Changing a minibinder for Borrelia HPr, step by step

The target is the phosphocarrier protein HPr from Borrelia: MQTTIEITNKEGLHARPSSMISELANKYSCCNIKLITEDGREADAKSTVEIMILGILYKEKITIVANGKDEIEIIDELKKLIQSNFKKEIQK

The starting binder is a 92-residue minibinder: GAKAFDAEAVFIFIDDYAGYDIMKAMRDSIIKQGVDYKNMSDEDLAKVAYRIMLELMKDSPDFPEFEKEAKEYFKKNGMDYDAFMKEVEASR

Backbone model:
Amino acid sequence: MQTTIEITNKEGLHARPSSMISELANKYSCCNIKLITEDGREADAKSTVEIMILGILYKEKITIVANGKDEIEIIDELKKLIQSNFKKEIQK
Amino acid sequence: GAKAFDAEAVFIFIDDYAGYDIMKAMRDSIIKQGVDYKNMSDEDLAKVAYRIMLELMKDSPDFPEFEKEAKEYFKKNGMDYDAFMKEVEASR
């Protein structure tokens, strides 16, 4: 399962967005999840450091690839996270 | 065994201090140098990233304040800056 999405937060995938992605991805132990840049560099979405090393900037696109038991769910949740510009609800 | 530093904490400092232009230059340098990030530990990546940051900042009039802030950040987070810098310099 994969999807391609544009990064619309002006600071790109800096430390906090990268940490939010990895935190979410780590909830899906039965999925392999990776982020792929337009130039083909890859990061394990469960590693904050690998995501940050990609250096993904404002208006750049990433491809999210998930393979495993809950691949559709994690892709949907990652899309929601990115589309919300990394807003996090502390409660319901 | 405690580690001398936390890799993610080092990346957070770099990201918070660097801003967009320096993060882009760091990404470009990582690509140009052919850093094999997929086969490196997070700690080794943090040392490489910090060395590149130093190279980008060495001619900046802001370098003394950058280094002062790095020392304060390391202390605040229970990390030993001098030990970290010895590892950075030894890693070449």
């Amino acid at each position: 399962m994969q999807t391609t999405i544009e990064i619309t937060n002006k600071e790109g995938l800096h430390a906090r967005p990268s940490s939010m992605i990895s935190e979410l991805a780590n909830k899906y132990s039965c999925c392999n999840i990776k982020l792929i840049t337009e130039d083909g560099r890859e990061a394990d979405a469960k590693s904050t450091v690998e995501i940050m090393i990609l250096g993904i900037l404002y208006k750049e696109k990433i491809t999210i690839v998930a393979n495993g038991k809950d691949e559709i769910e994690i892709i949907d949740e990652l899309k929601k996270l990115i589309q919300s510009n990394f807003k996090k609800e502390i409660q319901k | 065994g405690a580690k001398a530093f936390d890799a993610e904490a080092v990346f957070i400092f770099i990201d918070d201090y660097a801003g967009y232009d320096i993060m882009k230059a760091m990404r470009d340098s990582i690509i140009k140098q052919g850093v094999d990030y997929k086969n490196m530990s997070d700690e080794d990546l943090a040392k490489v990233a910090y060395r590149i940051m130093l190279e980008l900042m060495k001619d900046s009039p802001d370098f003394p304040e950058f280094e002062k802030e790095a020392k304060e950040y390391f202390k605040k987070n229970g990390m030993d800056y001098d030990a970290f810098m010895k590892e950075v310099e030894a890693s070449r």

The site on HPr includes a helix bearing the hydrophobic V49, M52 and I53, followed by a loop with G55 and L57. Nearby are the target's E11, H14 and A15, and its charged strand residues R41, E42 and E60. All structures and binding changes described here are computed predictions, not observations.

Each step alters the parent sequence, meaning the best binder so far, and its changes carry forward only if the variant ranks higher.

Step 1 changes R to E at position 27 and L to M at position 45, and ranks far lower. In the parent, R27 on helix 2 forms a salt bridge with target E60 and a hydrogen bond to the backbone of target G55, while L45 on helix 3 touches target V49. The variant cannot be placed reliably. Glutamate would plausibly repel E60, though either change could contribute.

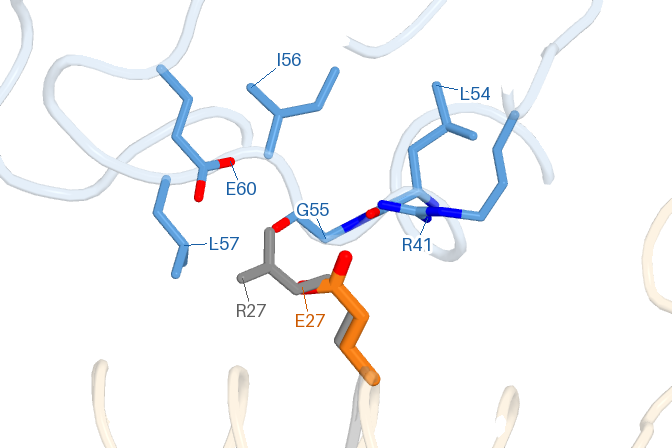
R to E at position 27, overlaid on the parent's pose near target R41, G55 and E60, with the old side chain gray, the new one orange and target residues blue. The close-ups each come from a single predicted structure, whose polar contacts are dashed; the discussion ignores those that don't recur across predictions.

Step 2, F to K at position 11 with K to E at position 24, is predicted to be strongly deleterious. F11 on helix 1 covers target V49, M52 and I53, and K24 rests against target L57. No dependable binding geometry emerges. Putting a charge on the hydrophobic patch is a likely cost, but it is not tested alone.

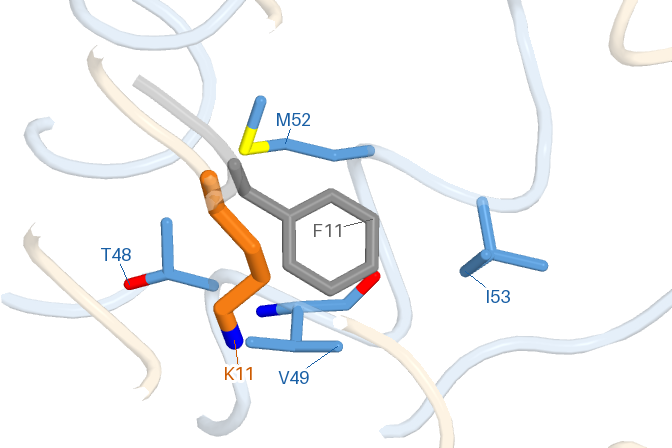
F to K at position 11, overlaid on the parent's pose near target V49, M52 and I53.

Step 3 changes K to G at position 38 and L to Y at position 45, and is expected to give a much weaker binder. The loop residue K38 only grazes target E42 and E50, while L45 meets target V49. Tyrosine may be too bulky, or glycine may loosen the loop, but the modelled complex is too uncertain to tell.

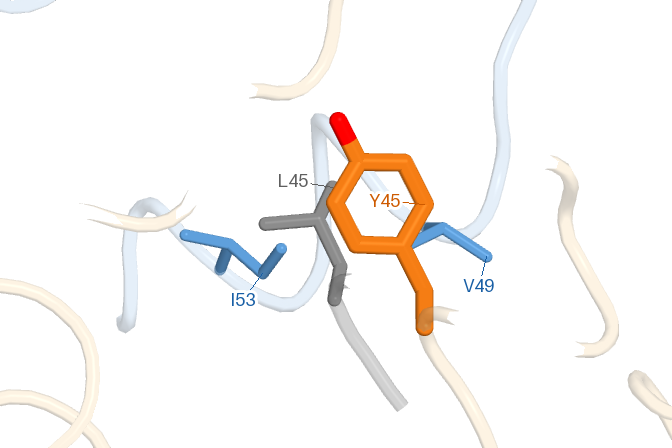
L to Y at position 45, with target V49 and I53.

Step 4, D to M at position 15, ranks higher and becomes the parent sequence. The aspartate on helix 1 hydrogen-bonds to target H14 and the backbone of A15. Methionine gives up the bond to A15, has a backbone hydrogen bond with H14, and still lies against H14, A15 and M52. A flexible, uncharged side chain probably suits these largely nonpolar neighbours better than a carboxylate, which is costly to remove from water.

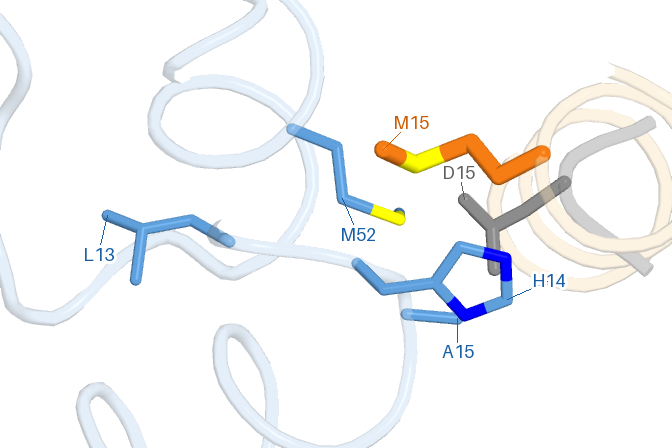
D to M at position 15, with target H14, A15 and M52.

Step 5 combines A to L at position 2 with M to R at position 23. The pair is predicted to be beneficial, and both are kept. Position 2 has no lasting contact before or after. On helix 2, M23 only brushes target G55 and L57, whereas arginine lies against target H14 and engages E11 through a salt bridge and a hydrogen bond to its backbone. Arginine is thus the likelier contributor, although it is not isolated.

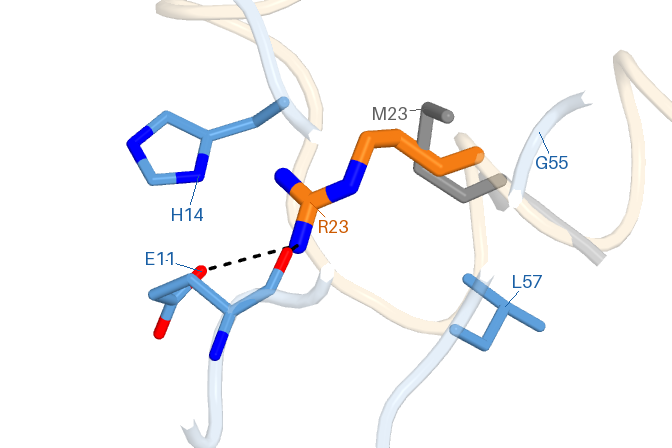
M to R at position 23, with target E11, H14, G55 and L57.

With I to K at position 31 and A to F at position 49, step 6 ranks lower. Position 31 trades packing against target R41 for a salt bridge with target D39, and the new phenylalanine reaches target I53. Meanwhile, binder Y37 and L45 lose their packing against target E42 and V49, respectively. New contacts may not pay off when they unsettle existing ones.

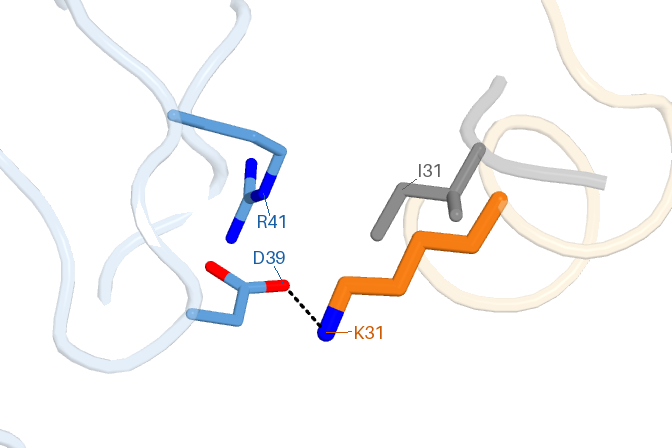
I to K at position 31, with target D39 and R41.

Step 7 changes E to Y at position 8 and F to V at position 11, and a weaker binder is expected. Tyrosine keeps the contact with target T48 and adds V49, but valine retains only target V49 and M52, falling short of I53. Thinner coverage of this patch may explain the drop, as may the loss of a salt bridge between binder K38 and target E50.

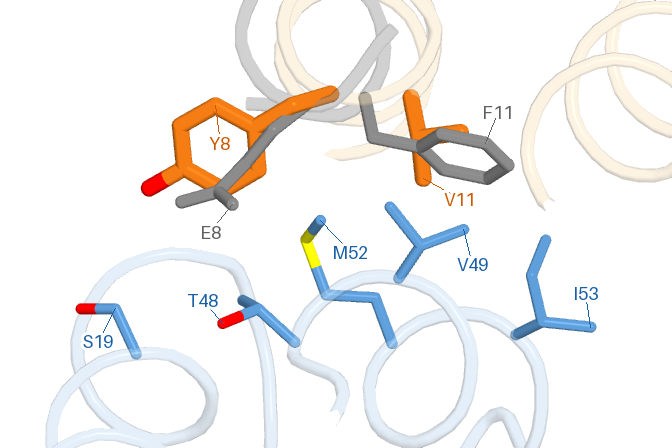
E to Y at position 8 and F to V at position 11, with target T48, V49, M52 and I53.

Step 8, I to K at position 12 with R to F at position 27, ranks far lower. The parent's I12 touches target A15, and the variant has no trustworthy placement. Phenylalanine cannot reproduce the polar bonds from R27 to target G55 and E60, and lysine brings charge to a nonpolar contact, so both changes are suspect.

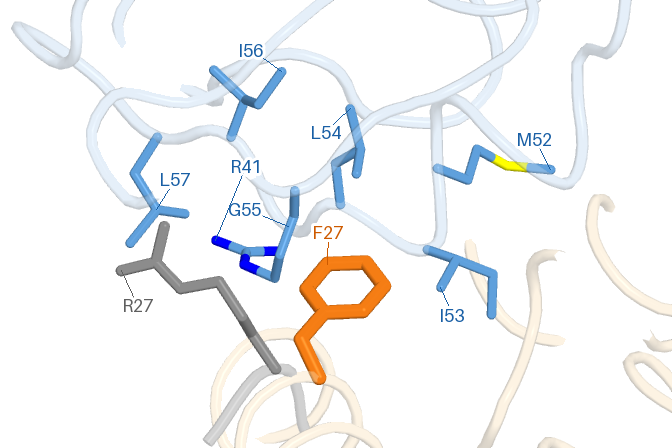
R to F at position 27, with target R41, G55 and L57.

In step 9, F to Y at position 11 and D to N at position 42 are together predicted to be deleterious. Tyrosine still covers target V49, M52 and I53, and asparagine on helix 3 still meets V49, though binder L45 loses that contact. Burying the added hydroxyl may be unfavorable, but such similar contacts offer no clear explanation.

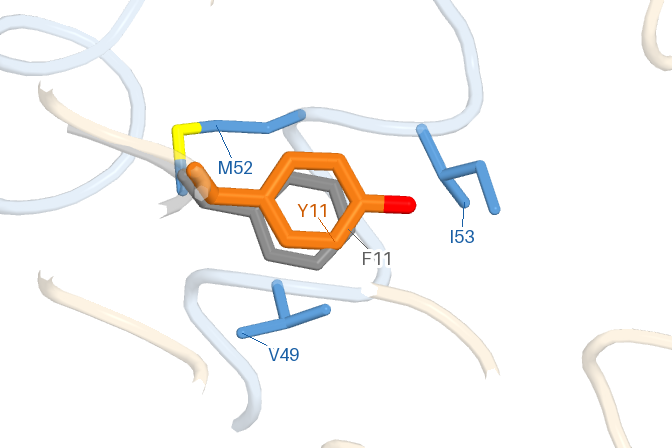
F to Y at position 11, with target V49, M52 and I53.

Step 10 changes E to T at position 8 and R to K at position 23, and ranks about the same. Threonine leaves target T48 and only skims V49. Lysine gives up target E11 and H14 to rest on L57. The arginine's bonds to E11 therefore seem replaceable, at least in this pairing.

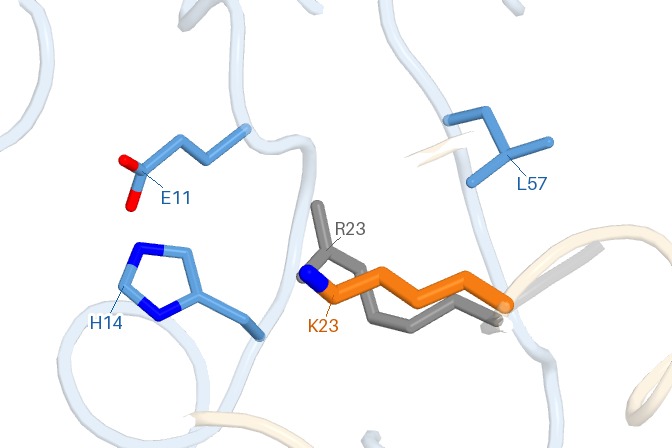
R to K at position 23, with target E11, H14 and L57.

Step 11 pairs I to M at position 12 with R to E at position 27, and is expected to give a far weaker binder. The parent's contacts from I12 to target A15 and from R27 to target G55 and E60 give way to an unresolved complex. Every replacement of R27 so far has fared this way, each with a different partner change, which suggests that the arginine matters.

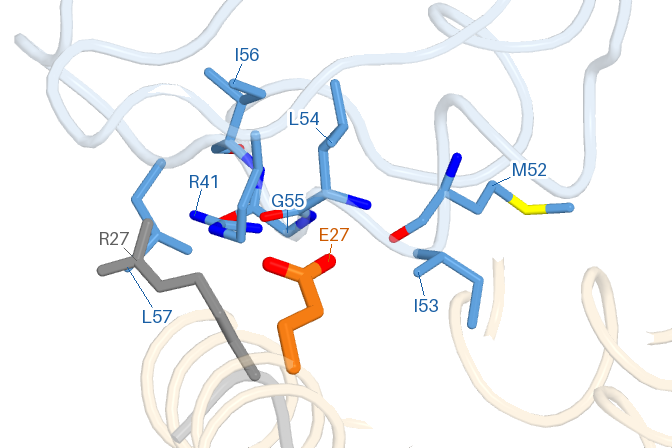
R to E at position 27, overlaid on the parent's pose near target R41, G55 and L57.

Step 12, A to G at position 18 with D to V at position 42, ranks higher, and both changes enter the parent sequence. Position 18 sits in a loop with no stable target contact. Valine meets target V49 just as aspartate does, but offers it a hydrophobic partner, a plausible source of the gain. Glycine could also contribute, since helix 1 contacts shift: I12 takes over from F11 against target M52, and D16 gains a hydrogen bond to target H14.

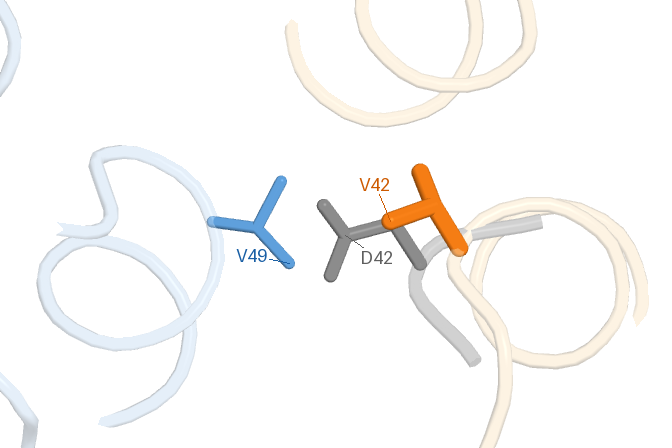
D to V at position 42, with target V49.

Step 13 changes A to K at position 9 and Y to K at position 20, and is predicted to be neutral. Neither residue at position 9 engages HPr consistently. On helix 2, position 20 gives up packing against target L57 for a glancing contact with E11, and binder D16 loses its bond to target H14. The parent sequence stays.

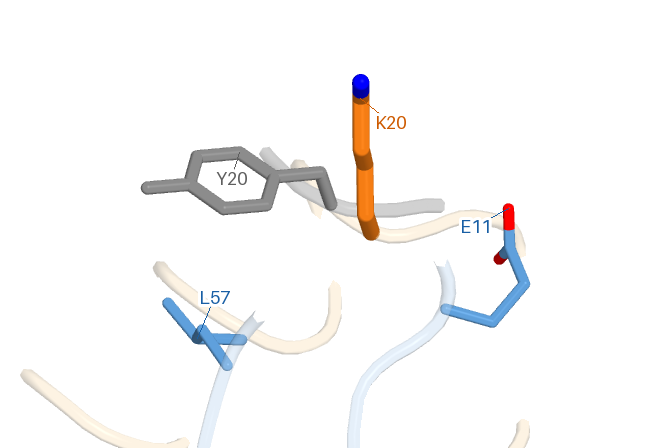
Y to K at position 20, with target E11 and L57.

Step 14 makes Y to K at position 20 alone, and ranks level with the parent, so it is not kept. Lysine again leaves target L57 and only just reaches target K10 and E11. The tyrosine's packing apparently adds little that lysine cannot make up.

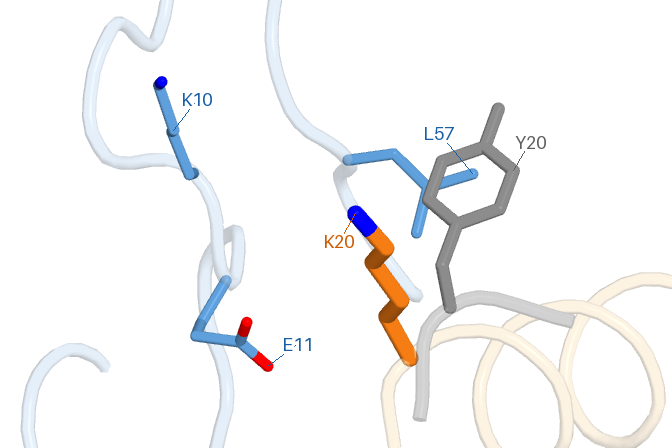
Y to K at position 20, with target K10, E11 and L57.

In step 15, R to M at position 23 and K to L at position 24 are predicted to be highly deleterious as a pair. Methionine spreads over target residues G12 to H14 and G55 to L57 but loses the hydrogen bond to the backbone of E11, while leucine keeps the contact with L57. Removing two positive charges from a helix that faces target E11 and E60 may outweigh the extra packing.

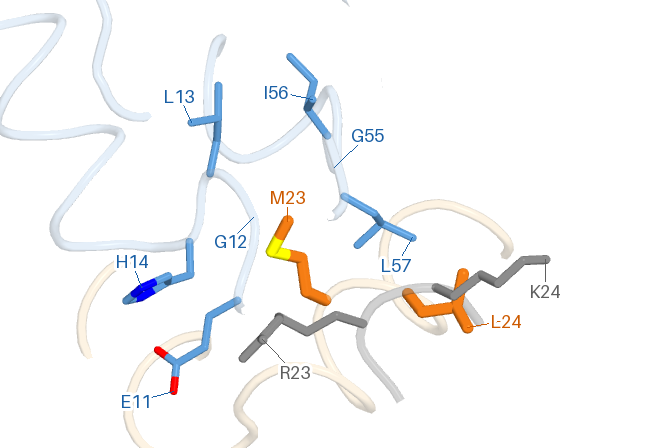
R to M at position 23 and K to L at position 24, with target E11, H14, G55 and L57.

Step 16, D to W at position 16 with K to V at position 38, ranks much lower. In the parent, D16 hydrogen-bonds to target H14 and the backbone of A15, and K38 forms a salt bridge with target E50. Neither replacement holds a contact with HPr. The lost polar interactions probably matter, though their shares cannot be separated.

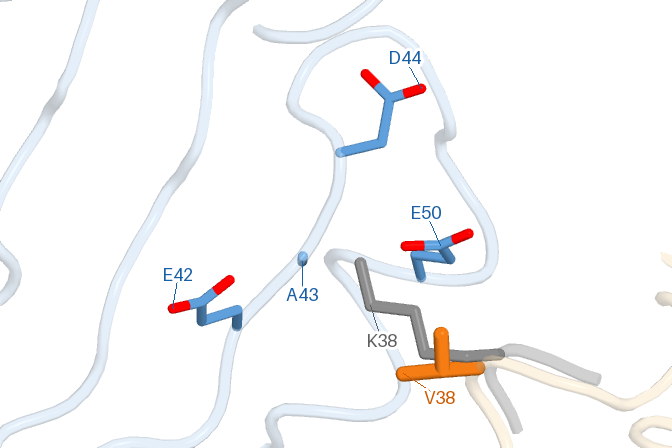
K to V at position 38, with target E42 and E50.

Step 17 changes Y to K at position 20 and L to E at position 54. The variant is expected to be a stronger binder, and both changes are kept. K20 hardly reaches target E11, and binder E54 on helix 3 has no persistent contact. Elsewhere, binder L45 gains target I53 and D16 loses its bond to target H14. Since the lysine alone is neutral on the same parent, the gain points to E54, by itself or with K20. Its effect is presumably indirect, as no contact of its own explains it.

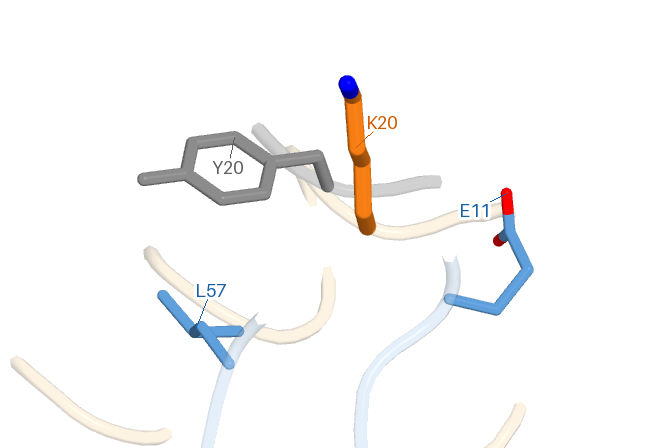
Y to K at position 20, with target E11 and L57.

This variant is the best overall and ranks far higher than the start, with a confidently predicted interface. It carries L2, M15, G18, K20, R23, V42 and E54: GLKAFDAEAVFIFIMDYGGKDIRKAMRDSIIKQGVDYKNMSVEDLAKVAYRIMEELMKDSPDFPEFEKEAKEYFKKNGMDYDAFMKEVEASR

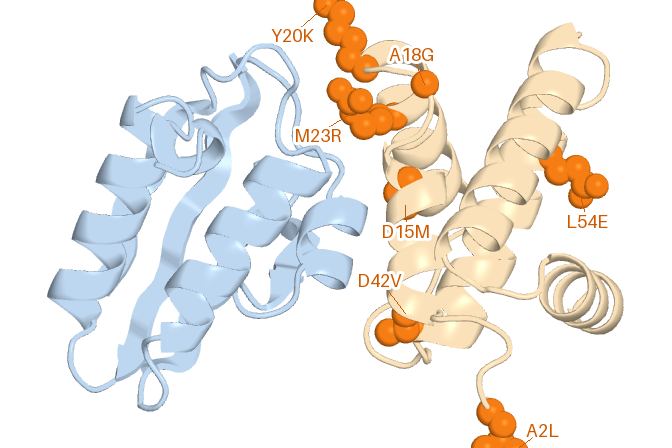
The final complex, with the target pale blue, the binder pale orange and side chains that differ from the start as orange spheres.

The predictions favor a binder that covers the target's V49, M52 and I53 with nonpolar side chains, here F11, I12, M15, V42 and L45. Methionine in place of aspartate at position 15 is the one gain shown by a single change. Around this patch they favor polar partners: above all R27 for target G55 and E60, then a positive residue at position 23, and probably D16 for the backbone of target A15 and K38 for target E50. Position 20 accepts either tyrosine or lysine.

The warnings all come from paired changes. The predictions disfavor replacing R27, exchanging F11 for lysine, valine or tyrosine, stripping the positive charge from positions 23 and 24, and turning D16 and K38 hydrophobic. Adding contacts is not enough by itself, and the favored designs match each side chain to the chemistry it faces.